# Side-chain substitutions in a minibinder against a Pseudomonas HEAT repeat protein

Target, a HEAT repeat domain-containing protein from Pseudomonas: MFIKFDKFIEMFADKEYSSDYWSDVAIIRAYEMLDGFSDADWLELLAVVDSKSDFWVLRLCETLGDPDERALVVLLKVTSRHGNRAIYVALESIRSMISLGLDVSAYADEINAATERARQTTGKVSLLSTFQ

Starting design, a minibinder of 70 residues: MFRRLRRVLGNSASRRASFILERFFMNNVERLSEEELVRRARGVGERVGVSDLEAVMAFARELVRDRDAR

A model of the two together, with the target as the first chain:
């Protein structure tokens, strides 16, 4: 499943012509593909995410909304990437998973560190503040 | 935004539908006219099975008011 998902996300890893179709239509299919992920698929994703472009990673973070520890681990890895917009989407996804009851106690220190990294790279007028 | 959206939609939307709508609004609220945001948000709500589409449209208008007040 991961190879199909990778190619699908790659189609939308360009900011221009893919954003409207992505946000309105294609993201739904991406969520459905993730329903088919085995543990091996999640391990493959985790192994390659650092090699992906910033836009690929942004689209990925937008699909990681359902509470799942395997998705949480991927999101935390994304939060250690330098200077990219995806960190804010990743943190929003983590926050949403917590609000829906995902037990993140084993990752509390790492989540706190990621939040601090995001604060250091952003002002109060960040994208996250415009959605509050 | 996710908490506000869940509060507004309640049981009319699954968890997944709410995530998808949140992503739509995060990508689009700053760049679309009110008319276009409301119309497209309704379309997304239909595709993800939200039963209370009027609530989706009302929320889109709230976000525009918040944006315009900034």
């Amino acid at each position: 499943m991961f190879i199909k998902f990778d190619k699908f996300i790659e189609m939308f890893a360009d900011k221009e012509y893919s954003s409207d179709y992505w946000s309105d239509v294609a993201i739904i299919r991406a969520y459905e593909m993730l329903d088919g992920f085995s543990d091996a698929d999640w391990l493959e994703l985790l192994a390659v995410v650092d090699s992906k472009s910033d836009f690929w990673v942004l689209r990925l973070c937008e699909t990681l909304g359902d509470p799942d520890e395997r998705a949480l681990v991927v999101l935390l890895k994304v939060t250690s990437r330098h200077g990219n917009r995806a960190i804010y989407v990743a943190l929003e996804s983590i926050r949403s998973m917590i609000s829906l009851g995902l037990d993140v106690s084993a990752y509390a220190d790492e989540i706190n560190a990621a939040t601090e990294r995001a604060r250091q790279t952003t002002g109060k007028v960040s994208l996250l503040s415009t959605f509050q | 935004m996710f908490r506000r959206l869940r509060r507004v939609l309640g049981n009319s939307a699954s968890r997944r539908a709410s995530f998808i709508l949140e992503r739509f609004f995060m990508n689009n609220v700053e760049r679309l006219s009110e008319e276009e945001l409301v119309r497209r948000a309704r379309g997304v709500g239909e595709r993800v099975g939200v039963s209370d589409l009027e609530a989706v449209m009302a929320f889109a208008r709230e976000l525009v008011r918040d944006r315009d007040a900034r």

The site on the target was largely helical and rich in acidic residues. One stretch presented Asp20, Asp24 and Asp35 alongside Ser23 and the hydrophobic Val25, Ile27, Ile28 and Tyr31. Glu62 and the loop from Leu64 to Asp66 formed the middle, and a further helical surface carried Val89, Glu92, Ser93, Ser96, Ser99 and Leu100. The binder laid its second helix across this site, with its first helix near the target's Leu100 and its third near the target's Asp24.

All structures and binding outcomes described here came from computational prediction, and none from measurement. Each step made one substitution in the running best, and the substitution was carried forward only if the variant ranked higher.

## The second helix across the site

In step 1, the modelled interface after R15E was plausibly more stable than that of the starting design. The binder's Arg15, in the second helix, had rested against the target's Pro67 and Leu100, whereas Glu15 touched only Leu100. These contacts did not explain why the charge reversal helped. R15E was carried forward.

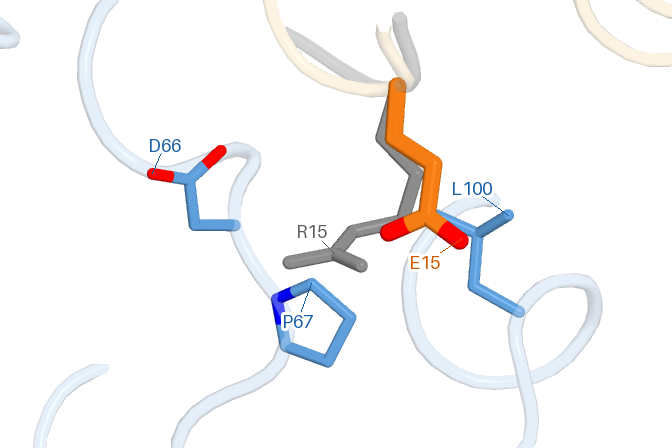
R15E beside the target's Asp66, Pro67 and Leu100, with the old side chain in gray, the new one in orange and the target's residues in blue. Only one of the repeated predictions is pictured each time, with dashes for its possible hydrogen bonds; the discussion ignores those that don't recur across predictions.

In step 2, the F24K variant was predicted to bind far more loosely than the running best. The binder's Phe24 had lain against the target's Ser23 and Asp24, and with lysine the binder could not be placed reliably. Although a positive charge might seem suited to a neighboring aspartate, this surface probably favored the broad, rigid cover of a ring.

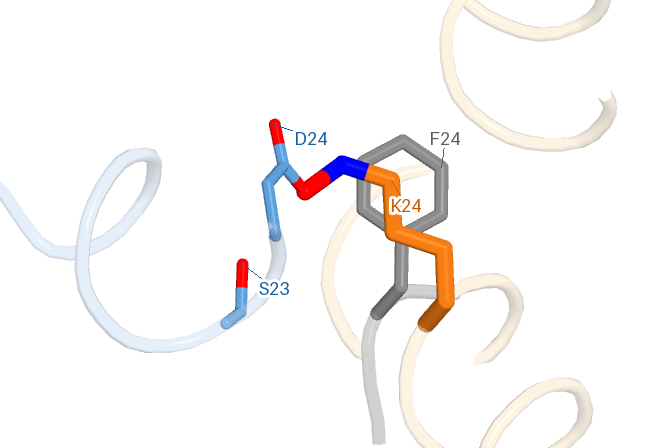
Close-up of F24K with the target's Ser23 and Asp24.

With R23F in step 3, predicted binding appeared greatly diminished. The binder's Arg23 had packed against the target's Ile27 and Glu62 while hydrogen bonding to the Glu62 backbone and to Ser93. The variant yielded no dependable model of the complex. Phenylalanine offers bulk but cannot donate side-chain hydrogen bonds, which may explain the loss.

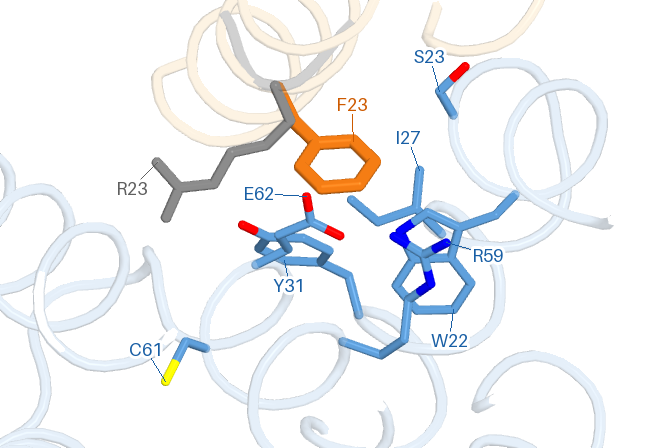
The R23F variant laid onto the earlier design's pose, among target residues including Ile27, Tyr31, Cys61 and Glu62.

The N27K form in step 4 performed far worse in prediction than the running best. The binder's Asn27 had formed a hydrogen bond with the target's Glu62, and lysine left the binding mode unresolved. A salt bridge was chemically possible, but the longer side chain may have been a poor fit where a short amide already reached its partner.

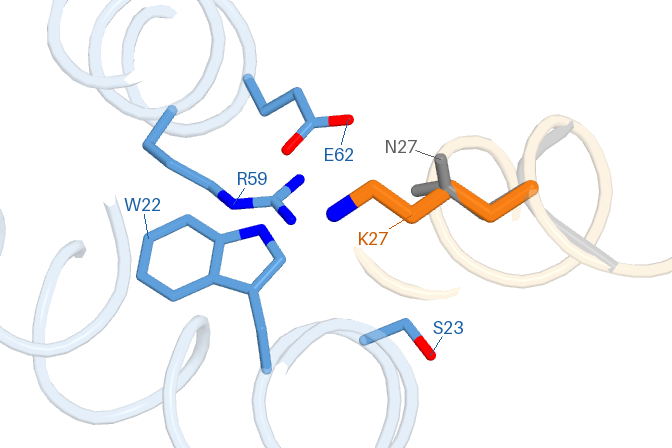
The N27K variant superimposed on the earlier design's pose, with the target's Trp22, Ser23, Arg59 and Glu62.

After R16Q in step 5, the computed interface was plausibly much less stable. The binder's Arg16 had leaned on the target's Tyr31 and formed salt bridges with Asp35 and Asp66. No convincing arrangement emerged with glutamine, which is polar but shorter and uncharged. The loss of ion pairing was a likely cause.

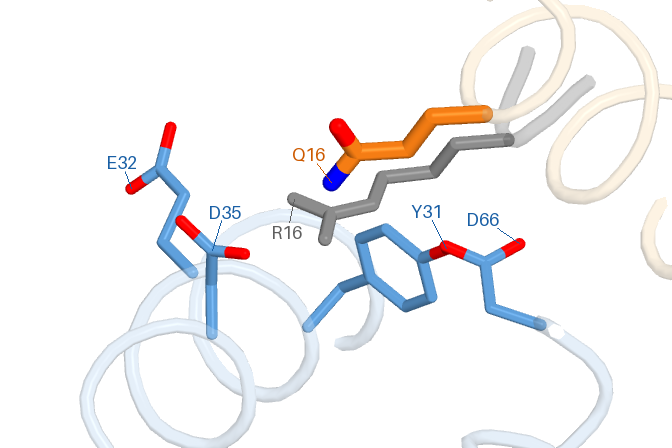
R16Q shown with the target's Tyr31, Glu32, Asp35 and Asp66.

Step 6 introduced R23E, and this binder was expected to hold the target far more loosely, with its position uncertain. Glutamate could not replace the hydrogen bond that the binder's Arg23 donated to the target backbone, and it would bring a negative charge toward the target's Glu62. Together with R23F, this suggested that the position needed a long, positive hydrogen bond donor.

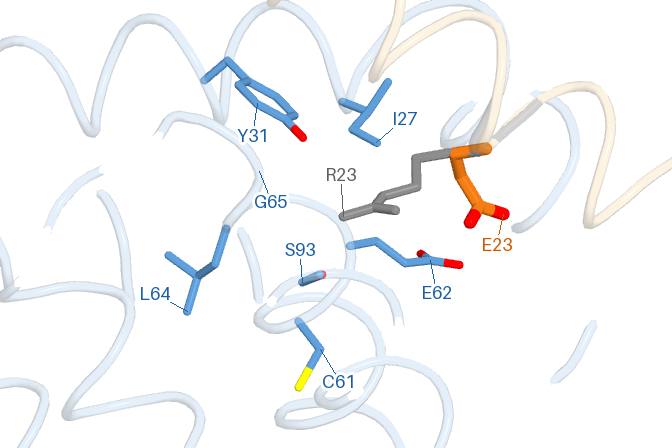
The R23E variant overlaid on the earlier design's pose, among target residues including Ile27, Glu62, Leu64 and Ser93.

## The third helix

In the presence of R47M, in step 7, modelled binding appeared sharply reduced. The binder's Arg47 had extended over the target's Val25 and Ile28 and hydrogen bonded to the backbone of Asp24. Methionine can mimic the aliphatic stem of arginine but lacks its charged tip, and it gave no trustworthy bound structure.

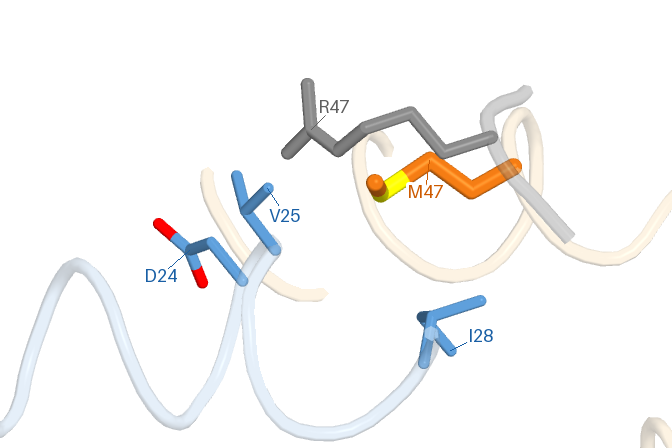
Close-up of R47M with the target's Asp24, Val25 and Ile28.

The R47I form in step 8 was also predicted to perform far below the running best. Its placement was again unclear, so there was no evidence that isoleucine could take over the packing against the target's Val25 and Ile28. Since flexible and branched hydrophobic residues both fared poorly, the binder's Arg47 probably contributed through its hydrogen bond to the target backbone, its charge or both.

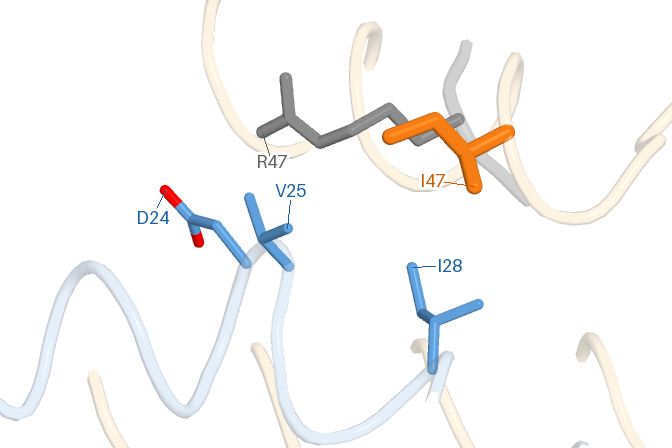
R47I shown with Asp24, Val25 and Ile28 of the target.

## The first helix and the adjoining second helix

After R3D in step 9, the predicted interface was plausibly more stable. The binder's Arg3, in the first helix, had made no persistent contact, whereas Asp3 formed a hydrogen bond with the target's Ser99. New packing also appeared along the second helix, where the binder's Glu22, Met26 and Asn27 met the target's Glu92, Val89 and Ser23, respectively. A carboxylate is a good acceptor for a serine hydroxyl, and this link may have helped seat the binder more closely. The running best now carried R15E and R3D.

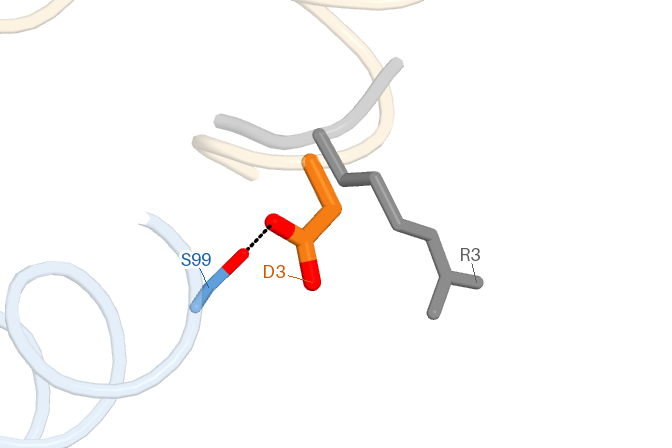
Close-up of R3D with the target's Ser99.

In step 10, the R16E variant was computed to bind much more weakly than the running best. It had no well-defined position on the target. Glutamate would face the target's Asp35 and Asp66 with a like charge where the binder's Arg16 had formed salt bridges. Because neutral glutamine had also fared badly, losing the arginine seemed sufficient to explain the result even without repulsion.

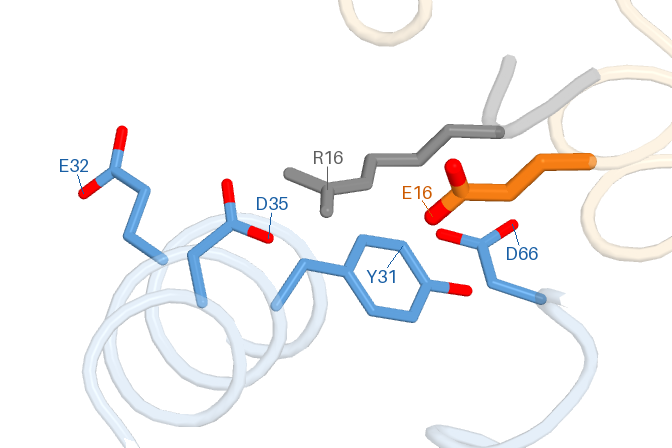
The R16E substitution and the target's Tyr31, Glu32, Asp35 and Asp66.

With F2L in step 11, computed binding appeared strongly diminished. The binder's Phe2, in the first helix, had covered the target's Ser96 and Leu100, but Leu2 only grazed Ser96. The binder's Arg6 gained hydrogen bonds to the target's Ser96 and Ser99, while the binder's Asp3, Phe19 and Glu22 lost their respective contacts with the target's Ser99, Tyr31 and Glu92. The smaller side chain apparently failed to span this patch, allowing neighboring interactions to shift.

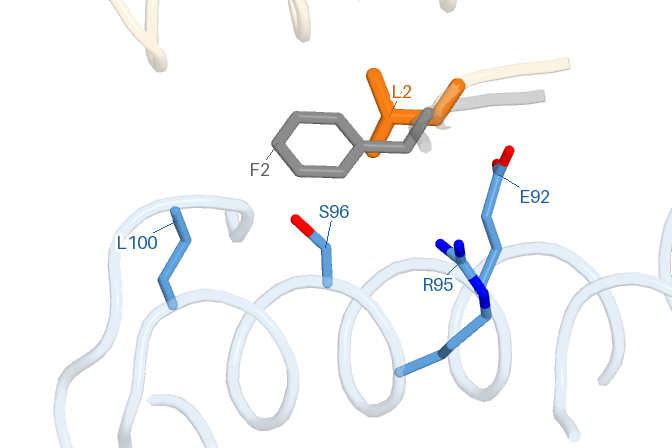
F2L shown with the target's Glu92, Arg95, Ser96 and Leu100.

The E22R form in step 12 fared far worse in the model than the running best. The binder's Glu22, in the second helix, had sat against the like-charged Glu92 of the target. Arg22 turned this into a salt bridge, and the binder's Arg23 paired with the same glutamate. However, the binder's Phe2 and Phe19 both left the target's Leu100, and the binder's Asp3 lost the bond to the target's Ser99. The local electrostatic gain seemed to be outweighed by these losses.

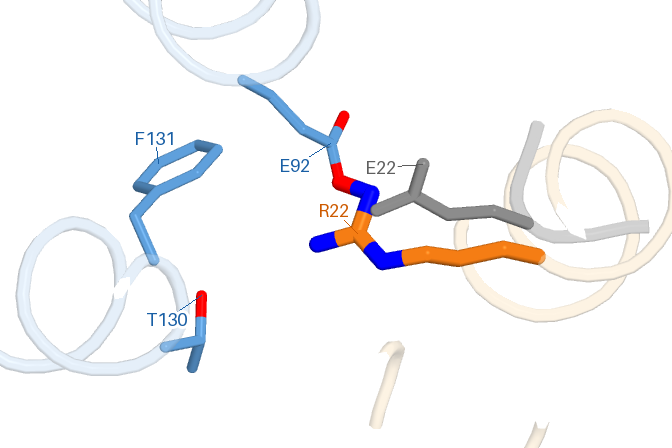
Close-up of E22R with the target's Glu92, Thr130 and Phe131.

After D3S in step 13, the modelled interface was plausibly far less stable. The binder's Ser3 made no lasting contact, so the hydrogen bond to the target's Ser99 disappeared. The binder's Phe19 gained contact with the target's Ser93, but both it and Phe2 came away from the target's Leu100, and the binder's Glu22 no longer packed against the target's Glu92. Neither arginine nor serine had engaged the target from position 3, which supported a specific role for aspartate.

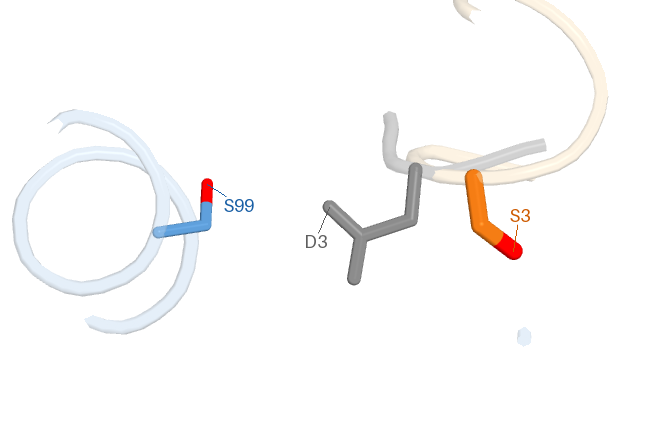
The D3S substitution and the target's Ser99.

## The second helix and the loop beyond it

In step 14, the R31H variant was predicted to bind far less tightly. The binder's Arg31, in the loop after the second helix, had formed a salt bridge with the target's Asp20. With histidine, the complex could not be modelled with confidence. Histidine is shorter and mostly uncharged at neutral pH, so it probably could not sustain that pairing.

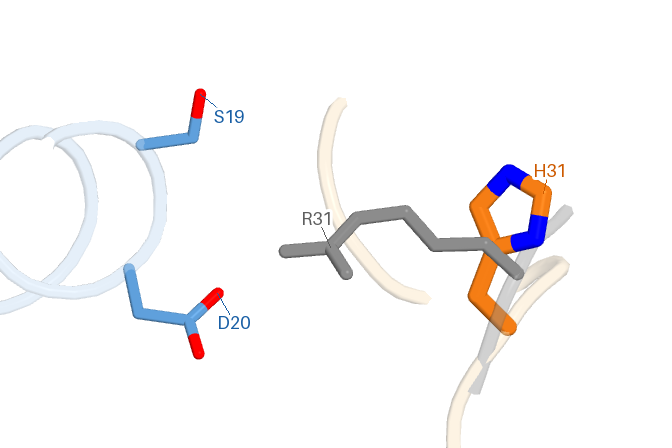
R31H shown with the target's Ser19 and Asp20.

In the presence of E22Y, in step 15, predicted binding appeared much reduced. The binder's Tyr22 replaced the like-charge contact with a hydrogen bond to the target's Glu92. The binder also gained hydrogen bonds from Arg6 to the target's Ser99 and a salt bridge from Arg23 to the target's Glu62. In exchange, Arg23 lost contact with the target's Ile27 and Cys61 backbone, and the binder's Phe19 left the target's Leu100. Both replacements at position 22 thus disturbed packing on Leu100, a possible common cause.

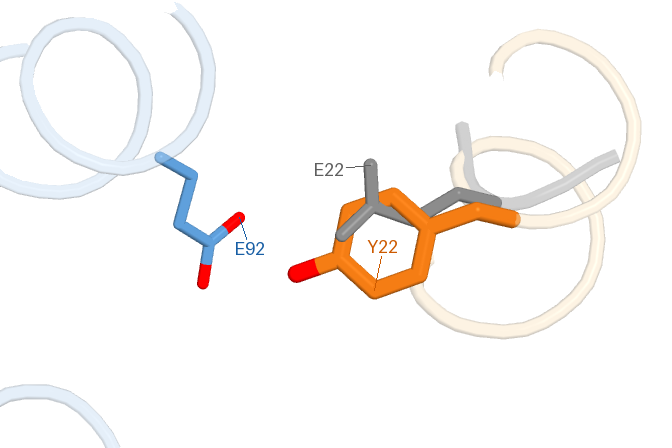
Close-up of E22Y with the target's Glu92.

The F24D form in step 16 was computed to perform far worse than the running best. No reliable binding geometry was found. Aspartate removed the ring that had covered the target's Ser23 and Asp24 and would add a negative charge beside the latter. As both charges had now fared poorly here, lost packing was the simplest shared explanation.

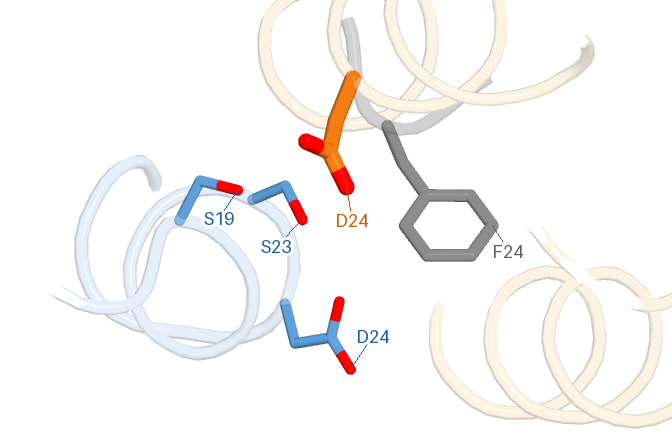
The F24D variant laid onto the earlier design's pose, with the target's Ser19, Ser23 and Asp24.

After F19L in step 17, the predicted interface was plausibly more stable. The binder's Leu19 kept the contacts of Phe19 with the target's Tyr31, Gly65 and Leu100, and exchanged Ser96 for Asp66. The target's Ser99 gained packing from the binder's Phe2 and hydrogen bonds from its Arg6, although the binder's Arg23 lost its bond to the target's Cys61 backbone. Leucine may have fitted this space more comfortably while preserving hydrophobic contact. The Arg6 bonds alone were unlikely to account for the gain, since they had also appeared with E22Y. F19L was carried forward.

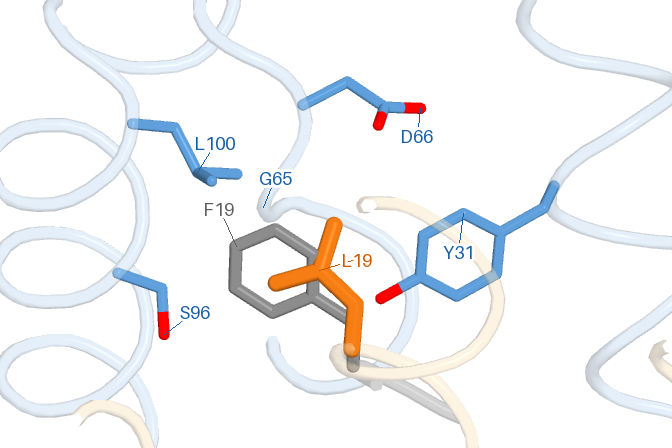
F19L shown with the target's Tyr31, Gly65, Asp66, Ser96 and Leu100.

## The interface as a whole

The best design overall combined R3D, R15E and F19L. It ranked far above the starting design in predicted binding, and its interface was modelled with confidence.

Final design: MFDRLRRVLGNSASERASLILERFFMNNVERLSEEELVRRARGVGERVGVSDLEAVMAFARELVRDRDAR

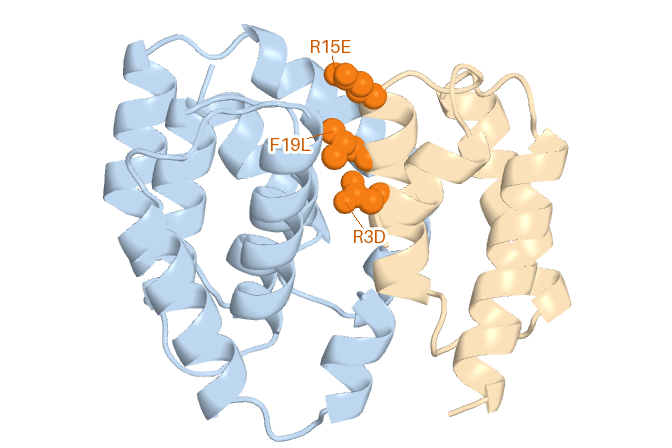
The whole final complex, with the target in pale blue, the binder in pale orange and the side chains that differ from the start as orange spheres.

The predictions favored a binder that met this acidic site with well-placed arginines: Arg16 for the target's Asp35 and Asp66, Arg31 for its Asp20, and Arg23 and Arg47 for both packing and hydrogen bonds to its backbone. Short polar side chains were preferred at binder positions 3 and 27, with aspartate facing the target's Ser99 and asparagine facing its Glu62. Hydrophobic size depended on location, with phenylalanine favored at binder positions 2 and 24 and leucine at 19. Glutamate was preferred to arginine at position 15, for reasons the contacts left open.

The predictions disfavored the tested replacements of those anchoring arginines, a charge at binder position 24, a lysine at 27 and a smaller side chain at 2. They also argued against adding positive charge merely because an acidic residue lay nearby. Keeping the binder packed against the target's Leu100 appeared to matter more than relieving the like-charge contact at binder position 22.